# Fitting an antibody to a DUF5615 family PIN-like protein

How do you grip a surface where acidic and basic side chains crowd around a few nonpolar ones? Burying a polar group costs it its water, so a binder must offer a partner in exchange while also matching the surface's shape. We study this problem with an antibody Fv against a DUF5615 family PIN-like protein from Cytophagales.

Target sequence: MIVADESLNANFTHELRKLGYEIYAIQESDAGISDKEVIEISKRLGSILITEDKDFGEWIFSHHIKDLSVIFLRYEKKYFEKVLNALIDSLNQIDQEPDYQFITITKDKIRKRKL

Starting Fv: VH: EVKLEESGGGLVQPGGSMKLSCAASGFAFEGFKMDWVRQSPEKGLEWVAEIKNAYQGLATNYAESVKGRFTISRDDSRSVVYLQMNNLKPEDTGIYYCTGIKFEYWGQGTTLTVSS VL: DIVLTQSPASLAVSLGQRATISCRASESVLKRKRNYLNWFQQKAGQPPKFLIYAASNLLSGVPARFSGSGSGTDFSLIIHPVEEDDTAVYFCQQDLRLPITFGGGTKLEIK

This is the structural model for those sequences.
Amino acid sequence: MIVADESLNANFTHELRKLGYEIYAIQESDAGISDKEVIEISKRLGSILITEDKDFGEWIFSHHIKDLSVIFLRYEKKYFEKVLNALIDSLNQIDQEPDYQFITITKDKIRKRKL
Amino acid sequence: EVKLEESGGGLVQPGGSMKLSCAASGFAFEGFKMDWVRQSPEKGLEWVAEIKNAYQGLATNYAESVKGRFTISRDDSRSVVYLQMNNLKPEDTGIYYCTGIKFEYWGQGTTLTVSS
Amino acid sequence: DIVLTQSPASLAVSLGQRATISCRASESVLKRKRNYLNWFQQKAGQPPKFLIYAASNLLSGVPARFSGSGSGTDFSLIIHPVEEDDTAVYFCQQDLRLPITFGGGTKLEIK
């Protein structure tokens, strides 16, 4: 299960659904809710949270959220396919990991931090 | 707001057939697995069937007690999940709930009575 | 199949007191640091209502007088202080693997 934060480009949601991922998209169901509410939904669904909002990522570390894996995307639109492939790889790696992870994906790098 | 509404229940004789419907709204229905759960005084809450989304091949799974008799299906264009029930038995009597998004949302239920 | 055994089958508690409901799983429902054990409340004539996920986490809008505890195979739902609105049947559920299974229920009545 994936929760797509309202900040996530809907093209990622579309492509991931084509691969069979179940996605709760905040933009579709709960537009305008707070970051705290998004985190609660993500934990409740046992999901991986995907966001493009950097303040959200800083909020997670500053509040010591330890029971939710998060993927933060920071990219320019022309790199969409490269970032999509890295996102799919990271989703597969989280399924194999015993610990919750915070993953940052850019056009050049994947950075992982254990939560 | 997520809403689920079941319909199609009623009285049927043993060996008969019935088709239940569940209308869904307020979420991207086509992206989610859907379930049927039934409830009776004798057995309590009992999971019946699931159907996965189209990208997962509309894969289905059934409780052993209903395998071969019940068929779950969905129409994503109409946001409806169905339960076709054949060769009904008295032990199939109960309230049938449609549920989704990892059992967070439930309809009001529709009652099936299988009695001679 | 993972069998969930609830106790007691029924419970009568005075207003303002503590109610404790037990759920025991025939197998561990712990996977990757998450207990796949949920709690539902069902009032007469209504569908089940989701209360607690992952053993101990309250859904939004659930009063703080509800709490859940336990890990692996042994779980409890605690209601303190009990209020009149808490008259219901309470079910545990495991969602670790198919078939999804429920406990037999515990009927809570207020004296």
């Amino acid at each position: 299960m994936i929760v797509a934060d309202e900040s996530l480009n809907a093209n990622f949601t579309h492509e991931l659904r084509k691969l069979g991922y179940e996605i709760y998209a905040i933009q579709e169901s709960d537009a305008g809710i707070s970051d705290k509410e998004v985190i609660e939904i993500s934990k409740r669904l046992g999901s991986i949270l995907i966001t493009e909002d950097k303040d959200f990522g800083e909020w997670i570390f500053s509040h010591h959220i330890k029971d939710l894996s998060v993927i933060f995307l920071r990219y320019e639109k022309k790199y969409f396919e490269k970032v999509l492939n890295a996102l799919i790889d990271s989703l597969n790696q989280i399924d194999q990991e015993p610990d919750y992870q915070f993953i940052t994906i850019t056009k050049d790098k994947i950075r992982k931090r254990k939560l | 707001e997520v809403k689920l509404e079941e319909s199609g229940g009623g009285l049927v004789q043993p060996g008969g057939s019935m088709k239940l419907s569940c209308a869904a709204s307020g979420f991207a229905f086509e992206g989610f697995k859907m379930d049927w759960v039934r409830q009776s005084p004798e057995k309590g809450l009992e999971w019946v069937a699931e159907i996965k989304n189209a990208y997962q091949g509309l894969a289905t799974n059934y409780a052993e007690s209903v395998k071969g008799r019940f068929t779950i299906s969905r129409d994503d264009s109409r946001s409806v999940v169905y339960l076709q029930m054949n060769n009904l038995k008295p032990e199939d009597t109960g309230i049938y709930y449609c549920t989704g998004i990892k059992f967070e949302y439930w309809g009001q239920g529709t009652t099936l009575t299988v009695s001679s | 199949d993972i069998v969930l055994t609830q106790s007691p089958a029924s419970l009568a508690v005075s207003l303002g007191q503590r109610a404790t409901i037990s759920c025991r799983a025939s197998e561990s429902v712990l996977k990757r640091k998450r207990n796949y054990l949920n709690w539902f409340q069902q009032k007469a004539g209504q569908p089940p209502k989701f209360l607690i996920y992952a053993a101990s986490n309250l859904l939004s809008g659930v009063p703080a007088r509800f709490s859940g505890s336990g890990s692996g195979t042994d779980f409890s739902l605690i209601i303190h202080p009990v209020e009149e609105d808490d008259t219901a049947v309470y079910f545990c559920q495991q969602d670790l693997r198919l078939p999804i299974t429920f406990g037999g229920g515990t009927k809570l009545e207020i004296k």

Every structure and outcome here is computed, and none comes from an assay. Numbering runs sequentially along each chain. Antibody residues carry VH or VL, and all others belong to the target. Each mutant is built from, and compared with, the best design so far: the incumbent.

## VH Gly31→Tyr and VL Leu59→Tyr

When you put these two tyrosines into the binder, predicted affinity rises sharply. In CDR-H1, VH Gly31 only grazes the target, whereas tyrosine reaches the helical Arg17. In CDR-L2, VL Tyr59 lies against Arg44, as leucine did. Aromatic rings suit arginine's flat, charged end, a plausible source of the gain, though neither replacement is isolated. This mutant becomes the incumbent.

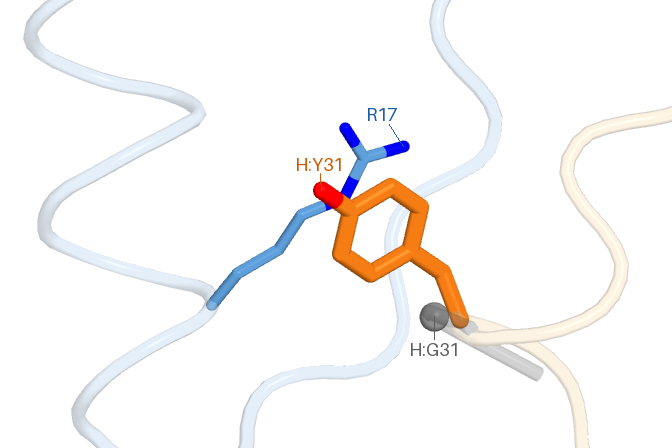
VH Gly31→Tyr beside Arg17, with the old side chain gray, the new one orange and target residues blue. In every panel, a dashed line is a polar contact in that particular model; the text follows the consensus of the predictions, so the two can differ.

## VH Phe32→Tyr, Gln56→Tyr, Ile101→Leu and VL Arg32→His

Owing to these four replacements, the modelled complex weakens greatly, and no reliable binding arrangement emerges. In the incumbent, VH Phe32 and VH Ile101 cover Tyr24, VH Gln56 hydrogen-bonds to the Gly20 backbone, and VL Arg32 to the backbone of Ile94 and Glu97. Disturbing any of these could be responsible. The incumbent stays.

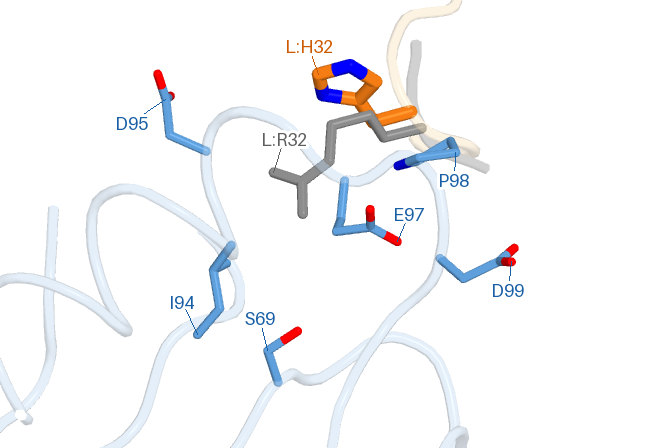
VL Arg32→His near Ile94, Asp95, Glu97 and Pro98.

## VH Ile101→Phe and VL Tyr59→Thr

Our calculations indicate that this pair disfavors complex formation. VH Phe101, in CDR-H3, still meets Tyr24, and VL Thr59 still meets Arg44. However, VH Phe32 loses touch with Glu22, and VH Lys102 no longer rests against Leu45. The larger ring may displace its neighbors, or threonine may cover arginine less well. Neither is kept.

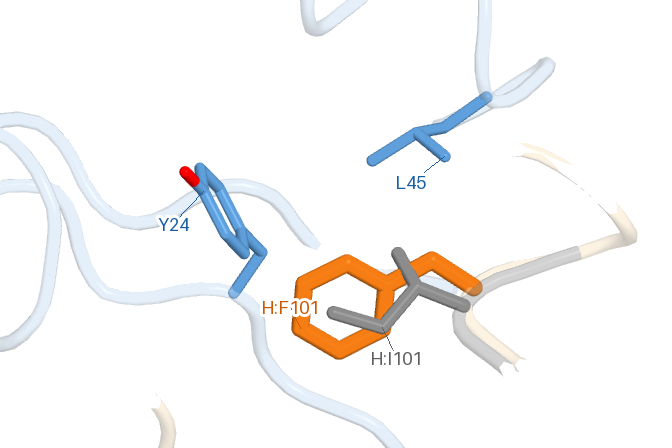
VH Ile101→Phe beside Tyr24 and Leu45.

## VH Phe32→Met

With VH Phe32→Met in place, predicted binding rises. Phenylalanine touches Met1, Glu22, Ile23 and Tyr24, while methionine retains only Tyr24 in this model. Yet nearby VH Ala28 and VH Tyr31 now reach Glu28, and the VH Ala28 backbone hydrogen-bonds to Ser29. A flexible side chain perhaps lets the whole CDR-H1 loop settle better. This is the new incumbent.

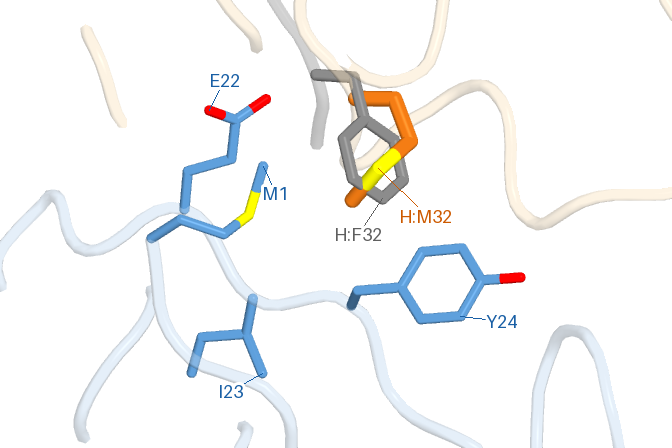
VH Phe32→Met with Met1, Glu22, Ile23 and Tyr24.

## VH Phe27→Tyr and Lys102→Trp

This double mutant is one to drop, as it is predicted to bind less well. VH position 27 only brushes Ser29 with either ring. VH Trp102 keeps contact with Met1 and Leu45 and adds Glu22, but lacks lysine's hydrogen bond to the Leu45 backbone. CDR-H3 gains backbone hydrogen bonds to Arg44, while those from VH Lys33 to Glu22 and VH Gln56 to Gly20 disappear.

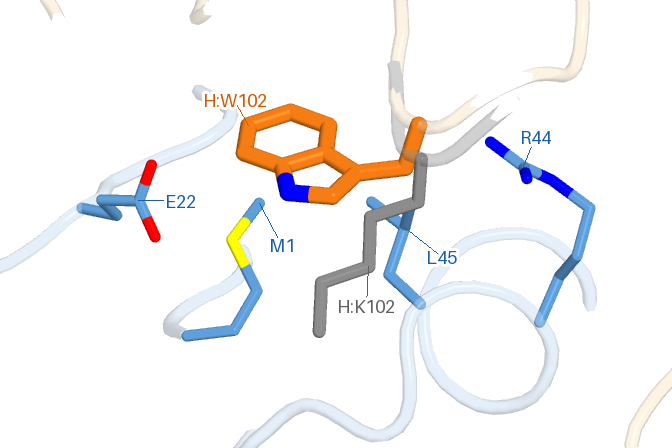
VH Lys102→Trp among Met1, Glu22, Arg44 and Leu45.

## VH Tyr31→Arg and VL Arg34→Pro

This mutant shows far poorer predicted binding and has no dependable docked structure. VH Arg31 would bring positive charge toward Arg17, where tyrosine lay. Proline cannot donate the hydrogen bonds that VL Arg34 makes to the backbone of Lys43 and Arg44, and it constrains CDR-L1. Either could explain the loss, and both are discarded.

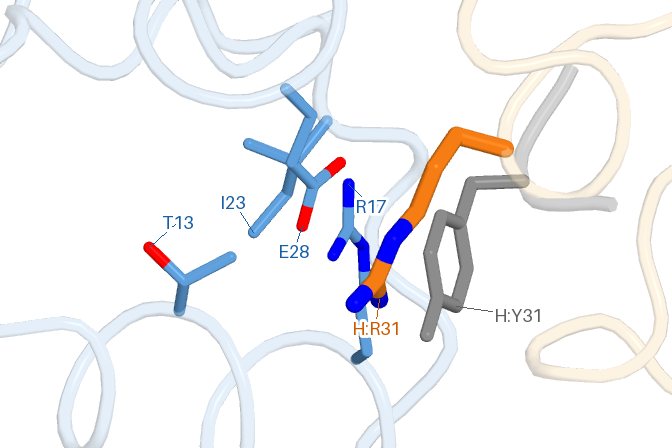
VH Tyr31→Arg, overlaid on the earlier design's pose, near Arg17 and Glu28.

## VH Lys102→Trp

When you put VH Lys102→Trp alone into the binder, predicted affinity falls. Again the ring gains Glu22, but the hydrogen bond to Leu45 goes, as do those from VH Lys33 and VH Gln56. Tryptophan is therefore enough to cause a loss in this background, perhaps because its bulk shifts the neighboring loops. The incumbent keeps lysine.

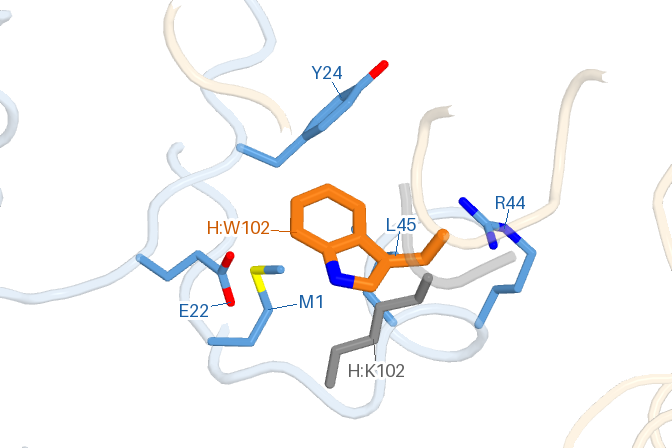
VH Lys102→Trp with Met1, Glu22, Tyr24, Arg44 and Leu45.

## VL Arg32→Lys

Owing to VL Arg32→Lys, the modelled complex becomes neither appreciably stronger nor weaker. In CDR-L1, arginine hydrogen-bonds to the backbone of Ile94, Asp95 and Glu97. Lysine keeps only the Asp95 bond, but preserves the salt bridge to that residue and the contact with Pro98. A long, positive side chain seems sufficient here. The incumbent is unchanged.

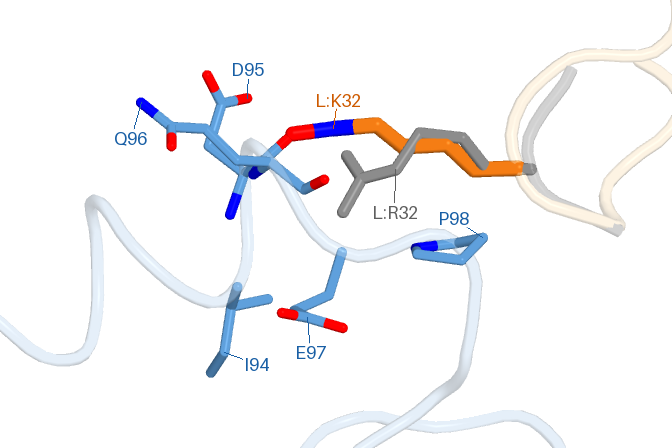
VL Arg32→Lys beside the stretch from Ile94 to Pro98.

## VH Lys102→Val and VL Arg32→His

Our calculations indicate that these replacements strongly disfavor complex formation. VH Val102 touches Leu45, but cannot hydrogen-bond through its side chain and no longer reaches Met1. VL His32, shorter and mostly uncharged, gives up the Asp95 salt bridge and the backbone bonds. Two polar attachments go together, so their costs cannot be separated. We keep neither replacement.

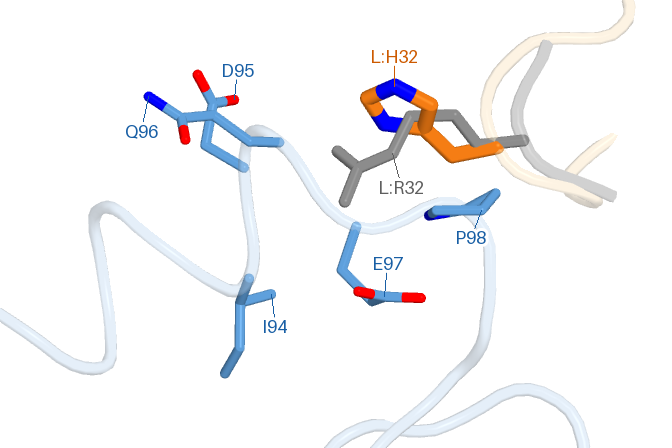
VL Arg32→His facing Ile94, Asp95, Gln96, Glu97 and Pro98.

## VH Lys33→Arg and Lys102→Leu

With this pair in place, predicted binding falls steeply. VH Arg33 forms a salt bridge with Glu22, where lysine used a backbone hydrogen bond. VH Leu102 retains contact with Met1 and Leu45 but loses the hydrogen bond to the latter. The new charge pair apparently does not repay the bonds surrendered, and the incumbent stands.

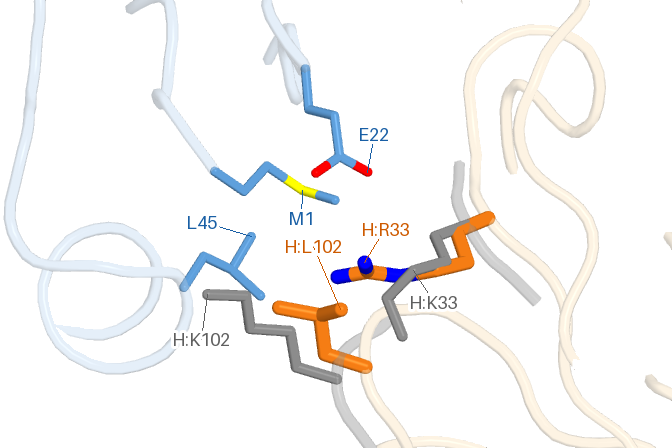
VH Lys102→Leu and VH Lys33→Arg with Met1, Glu22 and Leu45.

## VH Phe27→Tyr, Lys102→Trp, Glu104→Gln and VL Arg32→Lys

This quadruple mutant is a keeper, predicted to bind better, and it becomes the incumbent. VH Tyr27 still only skims Ser29, and VL Lys32 holds the Asp95 salt bridge. VH Gln104 exchanges glutamate's salt bridge with Arg44 for a hydrogen bond and close contact. VH Trp102 now hydrogen-bonds to Glu22, while the bonds from VH Lys33 and VH Gln56 survive.

Earlier, the two aromatic replacements together were unfavorable and VL Lys32 was neutral. Glutamine may help tryptophan sit well, but it is never tested alone, so credit belongs to the combination.

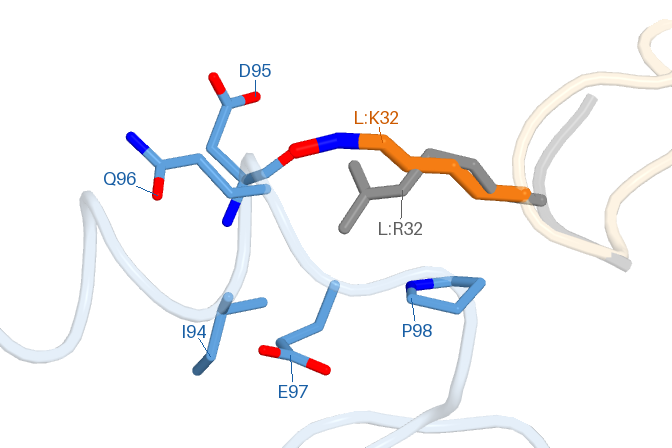
VL Arg32→Lys alongside Ile94, Asp95, Gln96, Glu97 and Pro98.

## VH Ala28→Lys, Met32→Tyr, Ala54→Ser and Ile101→Leu

This mutant shows poorer predicted binding. VH Lys28 moves from alanine's partner Ser29 to Glu28. VH Tyr32 leaves Met1 and Glu22 and hydrogen-bonds to Arg17, Glu28 and the Ala25 backbone. VH Leu101 stays against Tyr24, and VH position 54 has no lasting contact either way. The new bonds may not offset those lost from VH Lys33 and VH Gln56. All four replacements are dropped.

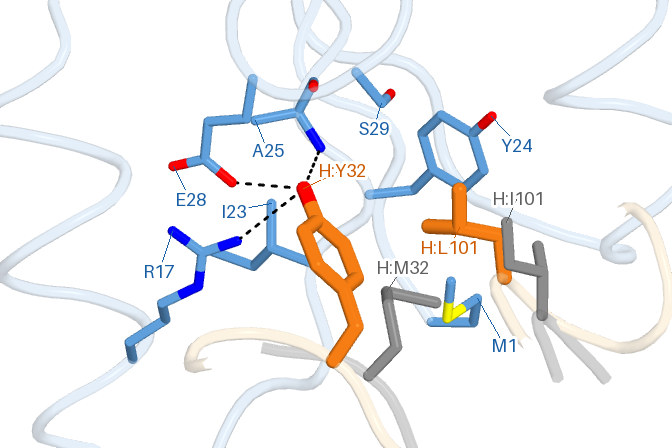
VH Met32→Tyr and VH Ile101→Leu around Arg17, Tyr24, Ala25 and Glu28.

## VL Tyr36→Asn and Tyr59→Leu

When you put these two into the binder, predicted affinity holds. VL position 36 makes no persistent contact with either residue, and VL Leu59 meets Arg44 as tyrosine does. This hints that the first mutant's gain came mainly from VH Tyr31. The VH Lys33 and VH Gln56 hydrogen bonds vanish here too, so their loss can be tolerated, perhaps thanks to new CDR-H3 backbone bonds to Arg44. The incumbent remains.

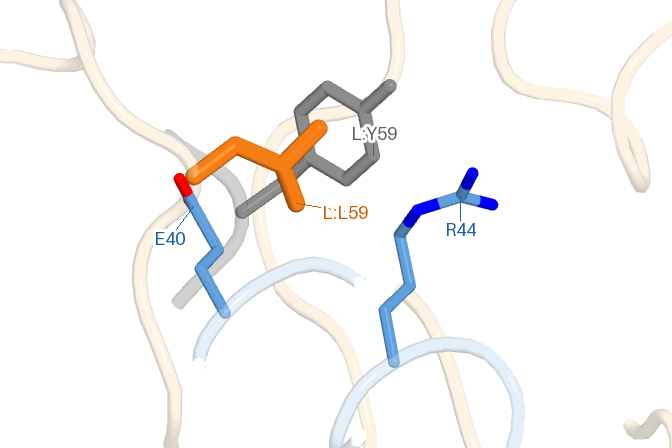
VL Tyr59→Leu near Glu40 and Arg44.

## VH Ala28→Lys, Trp102→Lys, Gln104→Glu and VL Asp95→Met

Owing to these replacements, the modelled complex weakens greatly. VH Lys28 touches Glu28, but the Ser29 bond is gone. VH Lys102 meets Met1 and Leu45 without tryptophan's bond to Glu22, and VH Glu104 restores the Arg44 salt bridge. VL position 95, in CDR-L3, has no stable target contact before or after. These contacts do not explain so large a loss. Nothing is carried forward.

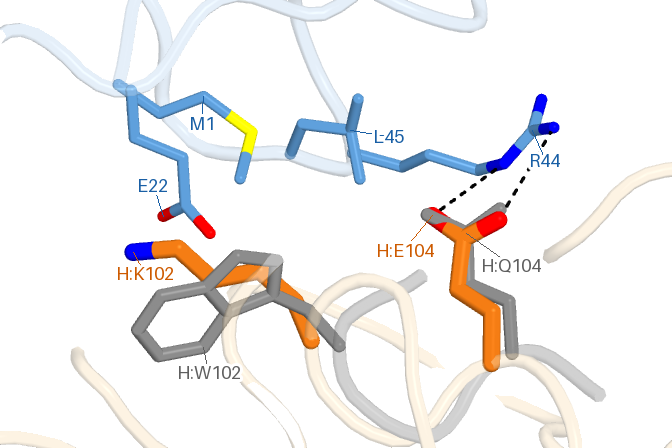
VH Trp102→Lys and VH Gln104→Glu with Met1, Glu22, Arg44 and Leu45.

## VH Tyr31→Glu, Gln56→Trp and VL Lys32→Thr, Tyr53→Arg

Our calculations indicate that this set strongly disfavors complex formation, leaving no trustworthy placement. VH Glu31 would face the like-charged Glu28, and VH Trp56 might crowd Gly20. VL Thr32 cannot form the Asp95 salt bridge. In the framework, VL Arg53 would approach Lys43 and Arg44, where tyrosine rests while hydrogen-bonding to Glu40. Any of these might contribute, and the incumbent stays.

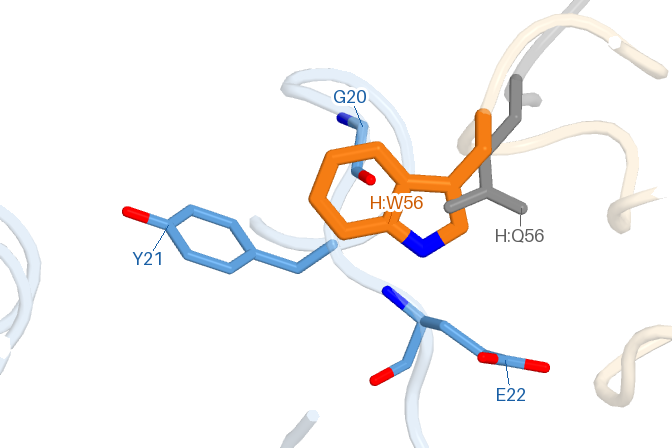
VH Gln56→Trp, overlaid on the earlier design's pose, beside Gly20, Tyr21 and Glu22.

## The final design

The best design carries VH Phe27→Tyr, Gly31→Tyr, Phe32→Met, Lys102→Trp and Glu104→Gln, with VL Arg32→Lys and Leu59→Tyr. Its interface is modelled with confidence, and it is predicted to bind far better than the starting Fv.

Final Fv: VH: EVKLEESGGGLVQPGGSMKLSCAASGYAFEYMKMDWVRQSPEKGLEWVAEIKNAYQGLATNYAESVKGRFTISRDDSRSVVYLQMNNLKPEDTGIYYCTGIWFQYWGQGTTLTVSS VL: DIVLTQSPASLAVSLGQRATISCRASESVLKKKRNYLNWFQQKAGQPPKFLIYAASNLYSGVPARFSGSGSGTDFSLIIHPVEEDDTAVYFCQQDLRLPITFGGGTKLEIK

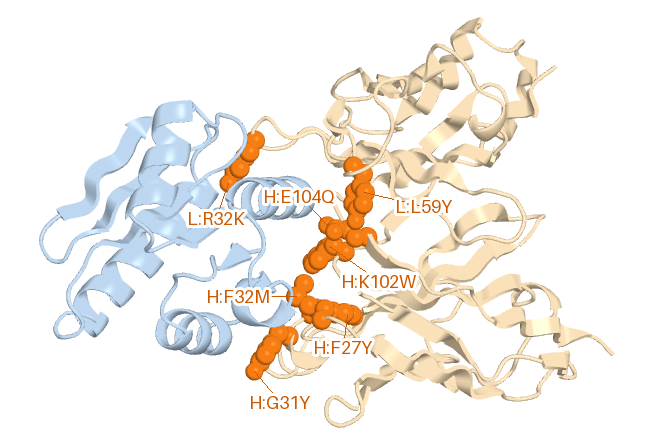
The final complex, with the target pale blue, the binder pale orange and the changed side chains as orange spheres.

## What this target wants

The predictions favor uncharged cover for the target's basic helices: VH Tyr31 and VH Tyr55 at Arg17, and VL Tyr53 with tyrosine or leucine at VL position 59 around Arg44. Over Tyr24 they favor nonpolar side chains, namely flexible VH Met32 and VH Ile101. In CDR-H3, they favor VH Trp102 against Glu22 and Leu45 only in the combination that includes VH Gln104.

The modelled CDR-L1 supplies positive charge: lysine or arginine at VL position 32 for Asp95, VL Lys33 for Asp99, and VL Arg34 for the backbone of Lys43 and Arg44. VH Lys33 and VH Gln56 add hydrogen bonds at Glu22 and Gly20.

The predictions argue against charge at VH position 31, short side chains at VL position 32, aliphatic ones at VH position 102 and proline at VL position 34, although each was tried only alongside other replacements. They also warn against counting on a new salt bridge without checking what the neighboring residues give up.